The target is a PaREP1 family protein from the TACK group.

Target sequence (residues cited without a prefix): MGESSKILTASDVLIEEADDLLSKGDITQASEKYYKAAEESIKLLVKILDIKEIMEKVEKDGYWDLGTLDEAVQKISEKVKKSEVFEYWMSAVAILTANLSVDELENEAKEVRKLVRIADEIVNSGMA

Starting antibody Fv (heavy chain H: and light chain L:, each numbered sequentially): VH: EVQLVQSGAEVKKPGSSVKVSCKASGGDFRYHAFSWVRQAPGQGLEWMGVIFLIPHYINYAQKFQGRVTITADESTSTAYMELSSLRSEDTAVYYCARHRYVGPSGSALEYWGQGTLVTVSS VL: NFMLTQPHSVSESPGKTVTISCTRSSGSVDDSFVQWYQQRPGSAPTTVIYDNNKRPSGVPDRFSGSIDSSSNSASLTISGLKTEDEADYYCQSFQLGKGIMVFGGGTKLTVL

Modelled complex:
């Protein structure tokens, strides 16, 4: 990471909370926090990258749903030219939709952290 | 209760195509991954490919690349596998199976369809 | 790319314990979860072990799975063997990334 002071995002807080919950064995709440961290990172990236098609769809619909988030991730990955963003999102969907064991959740959460880090890098780059 | 119900047995001529359906019930179809696995008579299990609906992702085993097409219809909760340019060696029971979860590293097959026998003969 | 090698057949008497091996040809067996599937004649497979050593609901605790990193293998162990356990057994794992499944060749278990 760069030498400048990092801007802590909502996703960073959610990851810390999720890690604490997981260490206490609260898989359900940890999963909710990990997924929410991914969701917040995607919403942030849509705004920062000015992905108008997604912002217009959400404005029209009045809500985000998983399909819209999936479309957003595809456009984000294209715009930042990092196909691995989509793979990290796949892990977030697994956390949301499945009843993962502790070791399954630990594996998928590592990928969600990478999505959060990409969002953080873009935010910090814009501040530089 | 989760159930995967496949289409009925088919007899096909060499050179033709077959499309097998797999209707899922129980749970939200969109949030699951489905693999197709075949088994020739007296042989083992052979993975053909996987489809993830959300996130949308499809991958095929190298052996079937170019001949297999896996699709899904969310409105009918049905996954499909189409195999083209059929040969006698494609005679097999074709299974659909649902994964535990939609992870990029893969997950266990949790529920299996009953299988569809496809016989390729002249 | 790797292969999973299983013995072609194993046999054992009712009440005894049998172990079916599954050896990974390259890369580490620890890189991906190993599953075990049971297939009785004329039936679809069913999952008896997932994620190396976990049993789905309804699978008796006499079925167990294990990993041996030193021999780069997984094992299915069935204790208290019953005649109904007579079936083909397949191990399965994943290539890293992209959900590519690799099946072992299968083992016919005979209960004599």
């Amino acid at each position: 990471m760069g030498e400048s002071s990092k801007i802590l995002t909502a996703s960073d807080v959610l990851i810390e909370e999720a890690d604490d919950l997981l260490s206490k064995g609260d898989i359900t709440q940890a999963s909710e926090k990990y997924y929410k961290a991914a969701e917040e990172s995607i919403k942030l990236l849509v705004k920062i990258l000015d992905i108008k098609e997604i912002m217009e769809k959400v404005e029209k619909d009045g809500y985000w749903d998983l399909g819209t988030l999936d479309e957003a991730v595809q456009k984000i990955s294209e715009k930042v030219k990092k196909s691995e963003v989509f793979e990290y999102w796949m892990s977030a969907v697994a956390i949301l939709t499945a009843n993962l064991s502790v070791d399954e959740l630990e594996n998928e959460a590592k990928e969600v952290r990478k999505l959060v880090r990409i969002a953080d890098e873009i935010v910090n780059s814009g501040m530089a | 209760e989760v159930q995967l119900v496949q289409s009925g047995a088919e007899v096909k001529k060499p050179g033709s195509s077959v499309k097998v359906s797999c209707k899922a019930s129980g749970g939200d179809f969109r949030y699951h991954a489905f693999s197709w696995v075949r088994q020739a008579p007296g042989q083992g299990l052979e993975w053909m490919g996987v489809i993830f609906l959300i996130p949308h992702y499809i991958n095929y085993a190298q052996k079937f690349q170019g001949r297999v097409t896996i699709t899904a219809d969310e409105s009918t909760s049905t996954a499909y596998m189409e195999l083209s340019s059929l040969r006698s060696e494609d005679t097999a029971v074709y299974y659909c199976a649902r994964h535990r979860y939609v992870g990029p590293s893969g997950s266990a097959l949790e529920y299996w369809g009953q299988g569809t026998l496809v016989t390729v003969s002249s | 790319n790797f292969m999973l090698t299983q013995p072609h057949s194993v046999s054992e008497s009712p009440g005894k314990t049998v172990t079916i091996s599954c050896t990974r040809s390259s890369g580490s067996v620890d890189d991906s979860f190993v599953q075990w599937y049971q297939q009785r004649p004329g039936s679809a497979p069913t999952t008896v072990i997932y994620d190396n050593n976990k049993r789905p609901s309804g699978v008796p605790d006499r079925f167990s799975g294990s990993i041996d990193s030193s021999s780069n293998s997984a094992s299915l162990t069935i204790s208290g063997l019953k005649t109904e356990d007579e079936a083909d057994y397949y191990c399965q794992s994943f290539q890293l990334g992209k959900g590519i499944m690799v099946f072992g060749g299968g083992t016919k278990l005979t209960v004599l």

The structures and outcomes here are all computed predictions, not assay measurements.

Round 1 tries H:Y101D in CDR-H3, and predicted binding drops sharply. In the starting design, H:Tyr101 lies against the target's Ala94, Ala98 and Leu100, where a helix gives way to a loop, and reaches Glu104 and Glu108. The variant cannot be placed reliably on the target. Aspartate probably covers too little of this nonpolar patch while bringing a negative charge toward the glutamates. The starting design remains the incumbent.

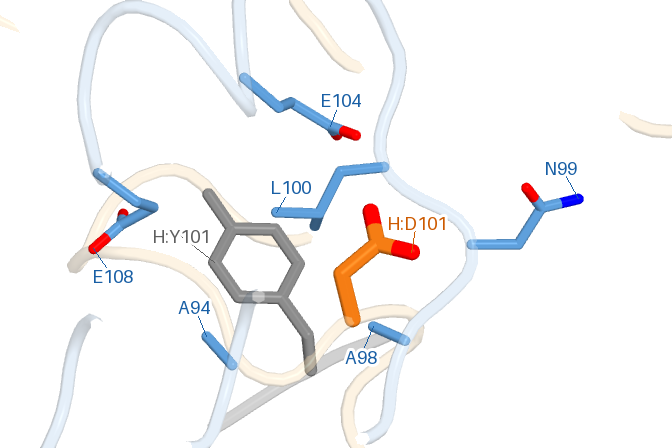
H:Y101D laid onto the earlier design's pose near Ala94, Ala98, Leu100, Glu104 and Glu108, with the old side chain gray, the new one orange and target residues blue. Dashes in these pictures mark polar contacts in a single prediction; a bond that most other predictions lack is treated as absent in the text.

In silico, H:Y101T in round 2 should lower affinity for the target. Threonine still meets Ala98 and Leu100 but gives up the tyrosine's contacts with Ala94, Glu104 and Glu108. Because this swap adds no charge, the loss suggests that the size and reach of the ring matter in themselves. H:Tyr101 stays.

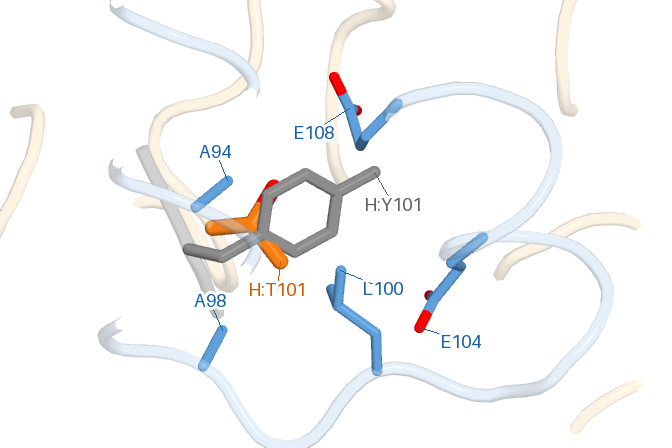
H:Y101T with target residues Ala94, Ala98, Leu100, Glu104 and Glu108.

Round 3 places H:H56Y and H:R100W on the binder, and computed affinity falls far below the incumbent's. Before the swaps, H:His56 in CDR-H2 only grazes Asp70 and Phe86, whereas H:Arg100 in CDR-H3 forms a salt bridge with Glu104 and a hydrogen bond to the Asn99 backbone. The variant has no dependable bound structure. Replacing a charge partner with a bulky neutral ring is a plausible cause, but the swaps are not separated, and both are dropped.

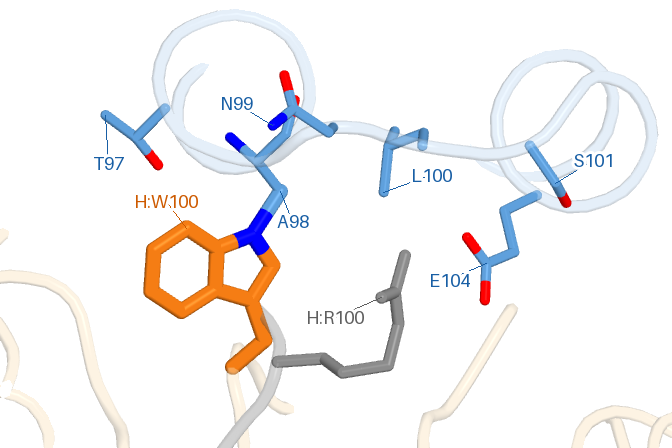
H:R100W beside target residues Thr97, Ala98, Asn99, Leu100, Ser101 and Glu104.

Round 4 tries H:Y57Q with H:Y101K, and modelled binding drops steeply. The pair removes the CDR-H2 ring that rests on Met90 and the CDR-H3 ring that covers the patch around Ala98, leaving the binder's placement uncertain. Lysine could in principle pair with Glu104 or Glu108, but any such attraction appears not to make up for the lost aromatic packing. Neither swap is kept.

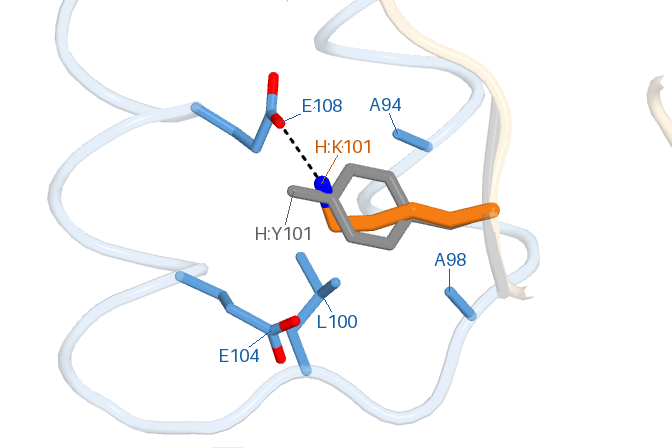
H:Y101K among target residues Ala94, Ala98, Leu100, Glu104 and Glu108.

In round 5, H:Y31Q with H:H56K is expected to lower affinity. H:Tyr31 in CDR-H1 sits against Leu66 and Thr97, while glutamine there makes no lasting contact. At the other site, H:Lys56 brushes Phe86 as histidine does but no longer approaches Asp70. The lost CDR-H1 packing is the more visible change, although either swap could contribute. The incumbent stands.

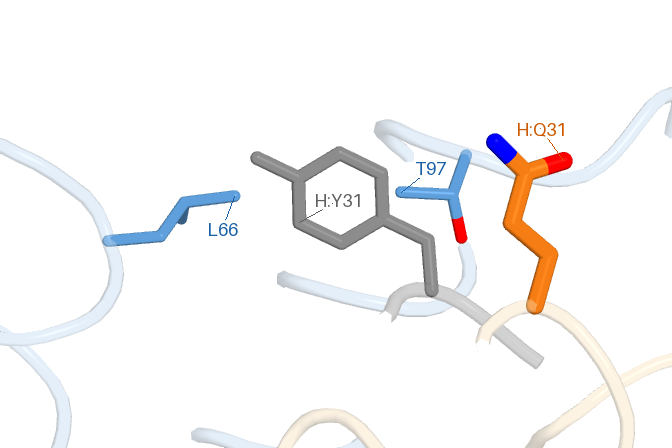
H:Y31Q with target residues Leu66 and Thr97.

The round 6 variant carries H:Y31R and H:F52Y, and its predicted affinity is greatly decreased relative to the incumbent. One swap puts a charged side chain where tyrosine meets Leu66 and Thr97, and the other adds a hydroxyl to a CDR-H2 ring that leans on Met90. No trustworthy arrangement of the complex emerges, so the contacts cannot show which change is responsible. The pair is set aside.

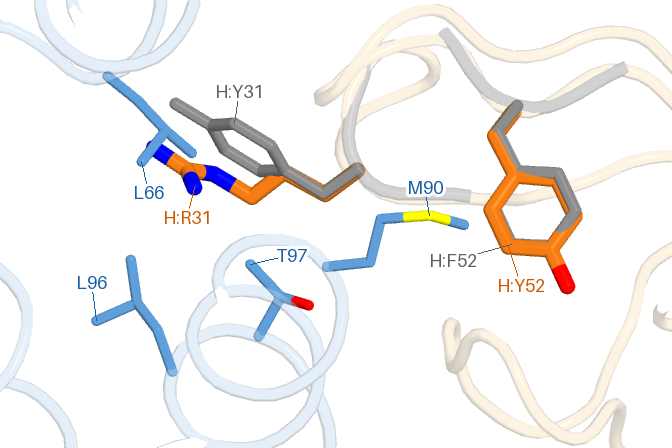
H:Y31R and H:F52Y laid onto the earlier design's pose near target residues Leu66, Met90, Leu96 and Thr97.

Round 7 tries H:Y101L with L:D51G, and predicted binding drops. Leucine, like threonine, holds Ala98 and Leu100 but misses Ala94, Glu104 and Glu108. Glycine in CDR-L2 removes a negative charge close to Glu104, along with the contact that L:Asp51 makes there. Elsewhere, H:His56 gains a backbone hydrogen bond with Asp70, H:Tyr57 meets Phe86, and H:Ser105 bonds to Asn107. These gains apparently fail to offset the lost packing, and the incumbent is unchanged.

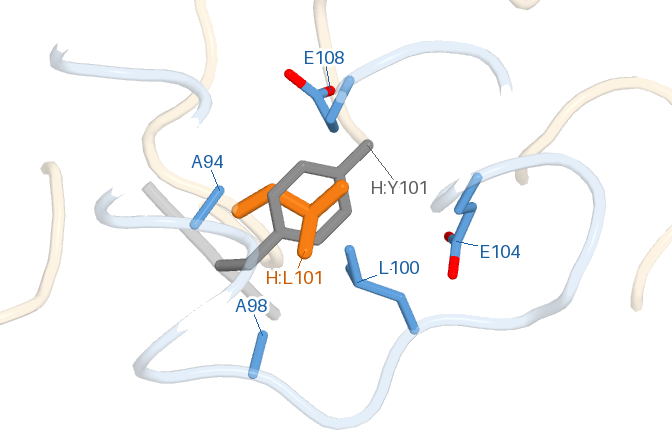
H:Y101L next to target residues Ala94, Ala98, Leu100, Glu104 and Glu108.

In silico, H:Y101N with H:G103L in round 8 should lower affinity by a wide margin. Asparagine replaces the broad tyrosine ring with a short polar group, and leucine adds bulk where H:Gly103 skims Ala94 and Glu108. Lost packing and crowding of CDR-H3 are both possible, but the modelled complex is too uncertain to distinguish them. Both swaps are discarded.

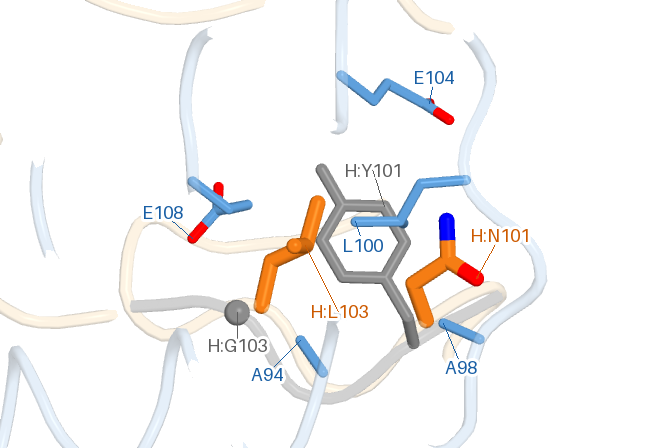
H:Y101N and H:G103L with target residues Ala94, Ala98, Leu100, Glu104 and Glu108.

Round 9 places H:Y57W on the binder, and computed affinity roughly matches the incumbent's. Tryptophan keeps the contact with Met90 and extends to Phe86, while H:Arg100 loses its hydrogen bond to the Asn99 backbone. The gain and loss may cancel. The position seems to accept a larger aromatic ring without benefiting from it, so H:Tyr57 is retained.

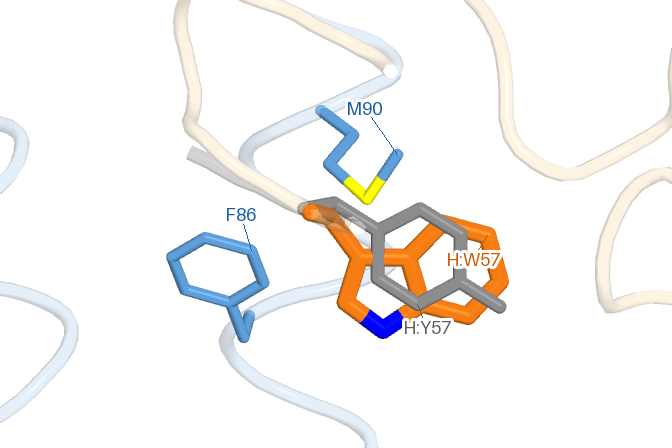
H:Y57W beside target residues Phe86 and Met90.

Round 10 tries H:P55F in CDR-H2, and predicted binding rises sharply. Phenylalanine touches the same residues as proline: Phe86, Trp89, Met90 and Val93, which form a hydrophobic helix face. Its larger ring probably covers that face more fully, and removing proline may also let the loop adjust. H:Ile54 now reaches Val93, H:Tyr57 reaches Phe86, and H:Ser105 gains a backbone hydrogen bond with Glu108, although H:Tyr31 leaves Leu66 and H:Arg100 releases Asn99. This variant becomes the incumbent.

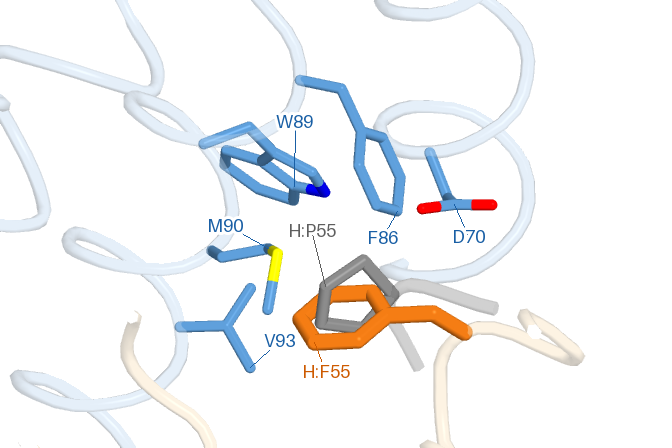
H:P55F with target residues Asp70, Phe86, Trp89, Met90 and Val93.

In round 11, H:G103S with L:L96R is expected to raise affinity. Serine offers Glu108 a hydrogen bond where glycine makes only glancing contact. In CDR-L3, L:Leu96 hardly reaches Glu87, whereas arginine lies along Glu111, forms a salt bridge with it and hydrogen-bonds to Asn107, despite the nearby positive charge of Lys110. H:Tyr57 also gains contacts with Glu87 and Met90, while H:Tyr31 loses Thr97, H:Ile54 loses Val93 and H:Phe55 loses Trp89. Both new side chains appear to suit this largely acidic surface, and they enter the incumbent together.

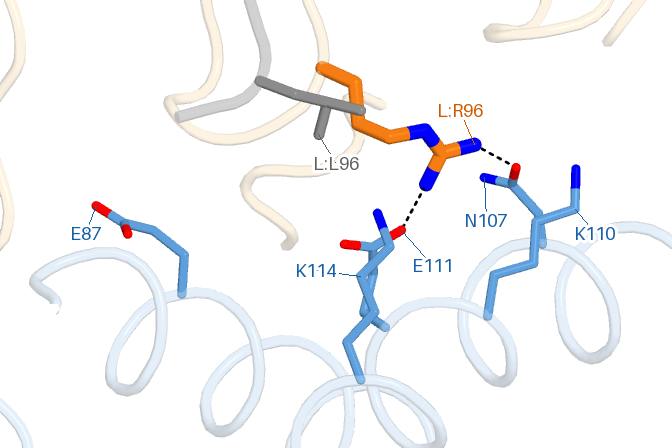
L:L96R among target residues Glu87, Asn107, Lys110, Glu111 and Lys114.

The round 12 variant carries H:R100Q and L:R96Y, and its modelled affinity is decreased relative to the incumbent. Glutamine reduces the salt bridge with Glu104 to a hydrogen bond. Tyrosine merely brushes Lys110, Glu111 and Lys114, giving up the arginine's bonds to Asn107 and Glu111, and H:Tyr101 loses a hydrogen bond to Glu108. The result is consistent with a preference for positive partners opposite these glutamates, though the cost of each swap is unresolved. Both arginines stay.

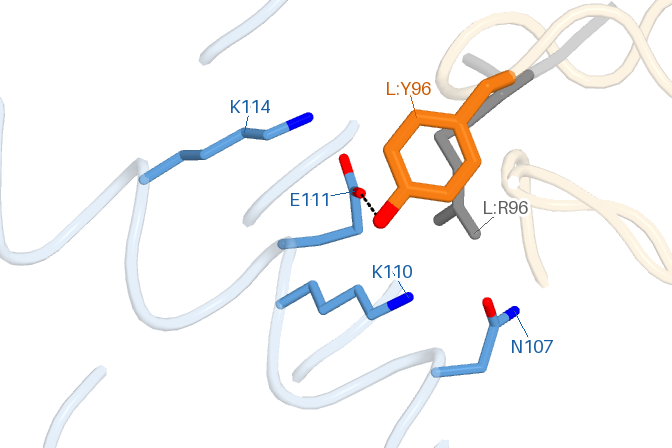
L:R96Y with target residues Asn107, Lys110, Glu111 and Lys114.

Round 13 tries H:Y31I with H:F52Y, and computed binding rises. In the incumbent, H:Tyr31 has no persistent contact left to lose, and isoleucine lightly touches Thr97. H:Tyr52 rests on Met90 just as phenylalanine does. Around them, H:Ile54 gains Leu66 and Val93, H:Tyr101 trades Glu104 for Ala94, and H:Tyr57 loses Glu87 and Met90. These mixed shifts do not clearly explain the gain. H:F52Y also appears in round 6, so the different outcome may reflect the residue at H:31 or the swaps adopted since. Both swaps are carried forward.

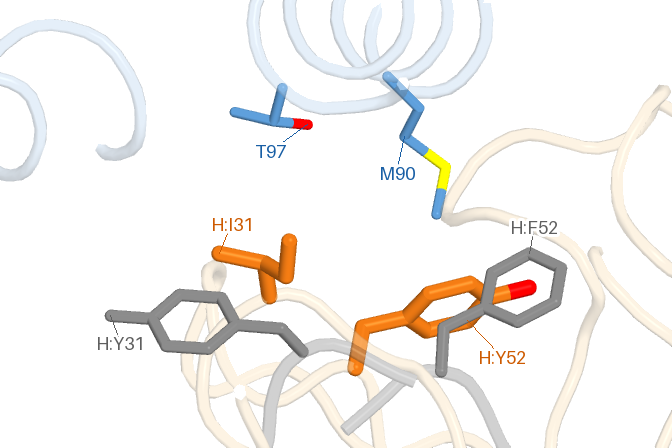
H:F52Y and H:Y31I near target residues Met90 and Thr97.

In silico, H:S103G with L:F33Y in round 14 should leave affinity about the same. Glycine gives up the serine's hydrogen bond to Glu108 and its packing against Met90 and Ser91, keeping only a faint touch on Met90. In CDR-L1, tyrosine meets Asn107 more loosely than phenylalanine does. H:Tyr57 regains Met90 as H:Pro104 loses it, and L:Gly99 loses a backbone hydrogen bond with Glu87. The contacts do not account for the level outcome, which hints that H:Ser103 is dispensable, unless L:F33Y compensates. The incumbent is retained.

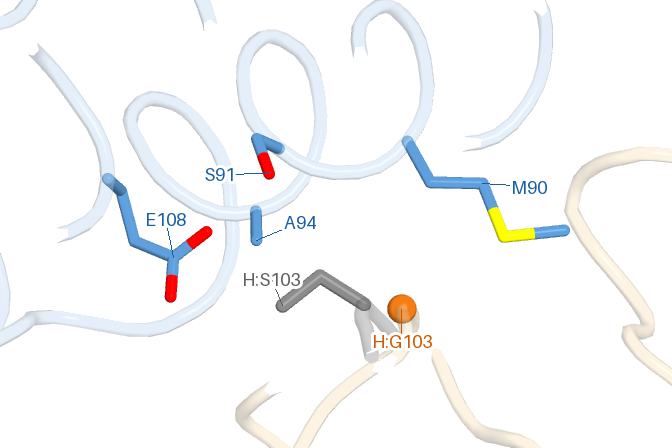
H:S103G with target residues Met90, Ser91, Ala94 and Glu108.

The best design overall is the round 13 variant, which carries H:Y31I, H:F52Y, H:P55F, H:G103S and L:L96R. Its interface is modelled with confidence, and its predicted binding ranks far above that of the start.

Its sequence is: VH: EVQLVQSGAEVKKPGSSVKVSCKASGGDFRIHAFSWVRQAPGQGLEWMGVIYLIFHYINYAQKFQGRVTITADESTSTAYMELSSLRSEDTAVYYCARHRYVSPSGSALEYWGQGTLVTVSS VL: NFMLTQPHSVSESPGKTVTISCTRSSGSVDDSFVQWYQQRPGSAPTTVIYDNNKRPSGVPDRFSGSIDSSSNSASLTISGLKTEDEADYYCQSFQRGKGIMVFGGGTKLTVL

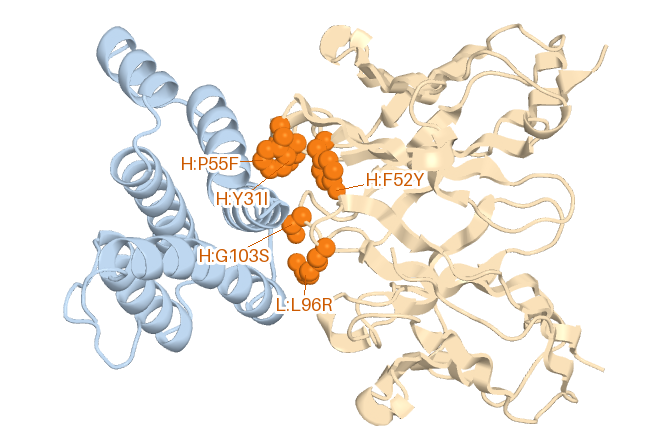
The whole final complex, with the target pale blue, the binder pale orange and the side chains that differ from the start as orange spheres.

For this target, the predictions favor aromatic side chains on two nonpolar patches. H:Phe55 covers Phe86, Trp89, Met90 and Val93, and it provides the only gain traced to a single swap. It is supported by H:Tyr52 on Met90, H:Ile54 on Leu66 and Val93, and H:Tyr57 on Phe86, a position that also tolerates tryptophan. H:Tyr101 covers Ala94, Ala98 and Leu100 while hydrogen-bonding to Glu108.

Along the acidic surface beside these patches, the predictions favor positive charges and hydrogen-bond donors. H:Arg100 pairs with Glu104, L:Lys54 with Asp103 and L:Arg96 with Glu111. H:Ser105 bonds to Asn107, and the CDR-L3 backbone engages Ser83 and Glu87. A small residue, serine or glycine, suits H:103.

The clearest thing to avoid is replacing H:Tyr101 with a nonaromatic residue, since every such variant has lower predicted affinity. On the less direct evidence of paired swaps, the predictions also disfavor removing the arginines at H:100 and L:96, placing glutamine or arginine at H:31, and adding a bulky side chain at H:103.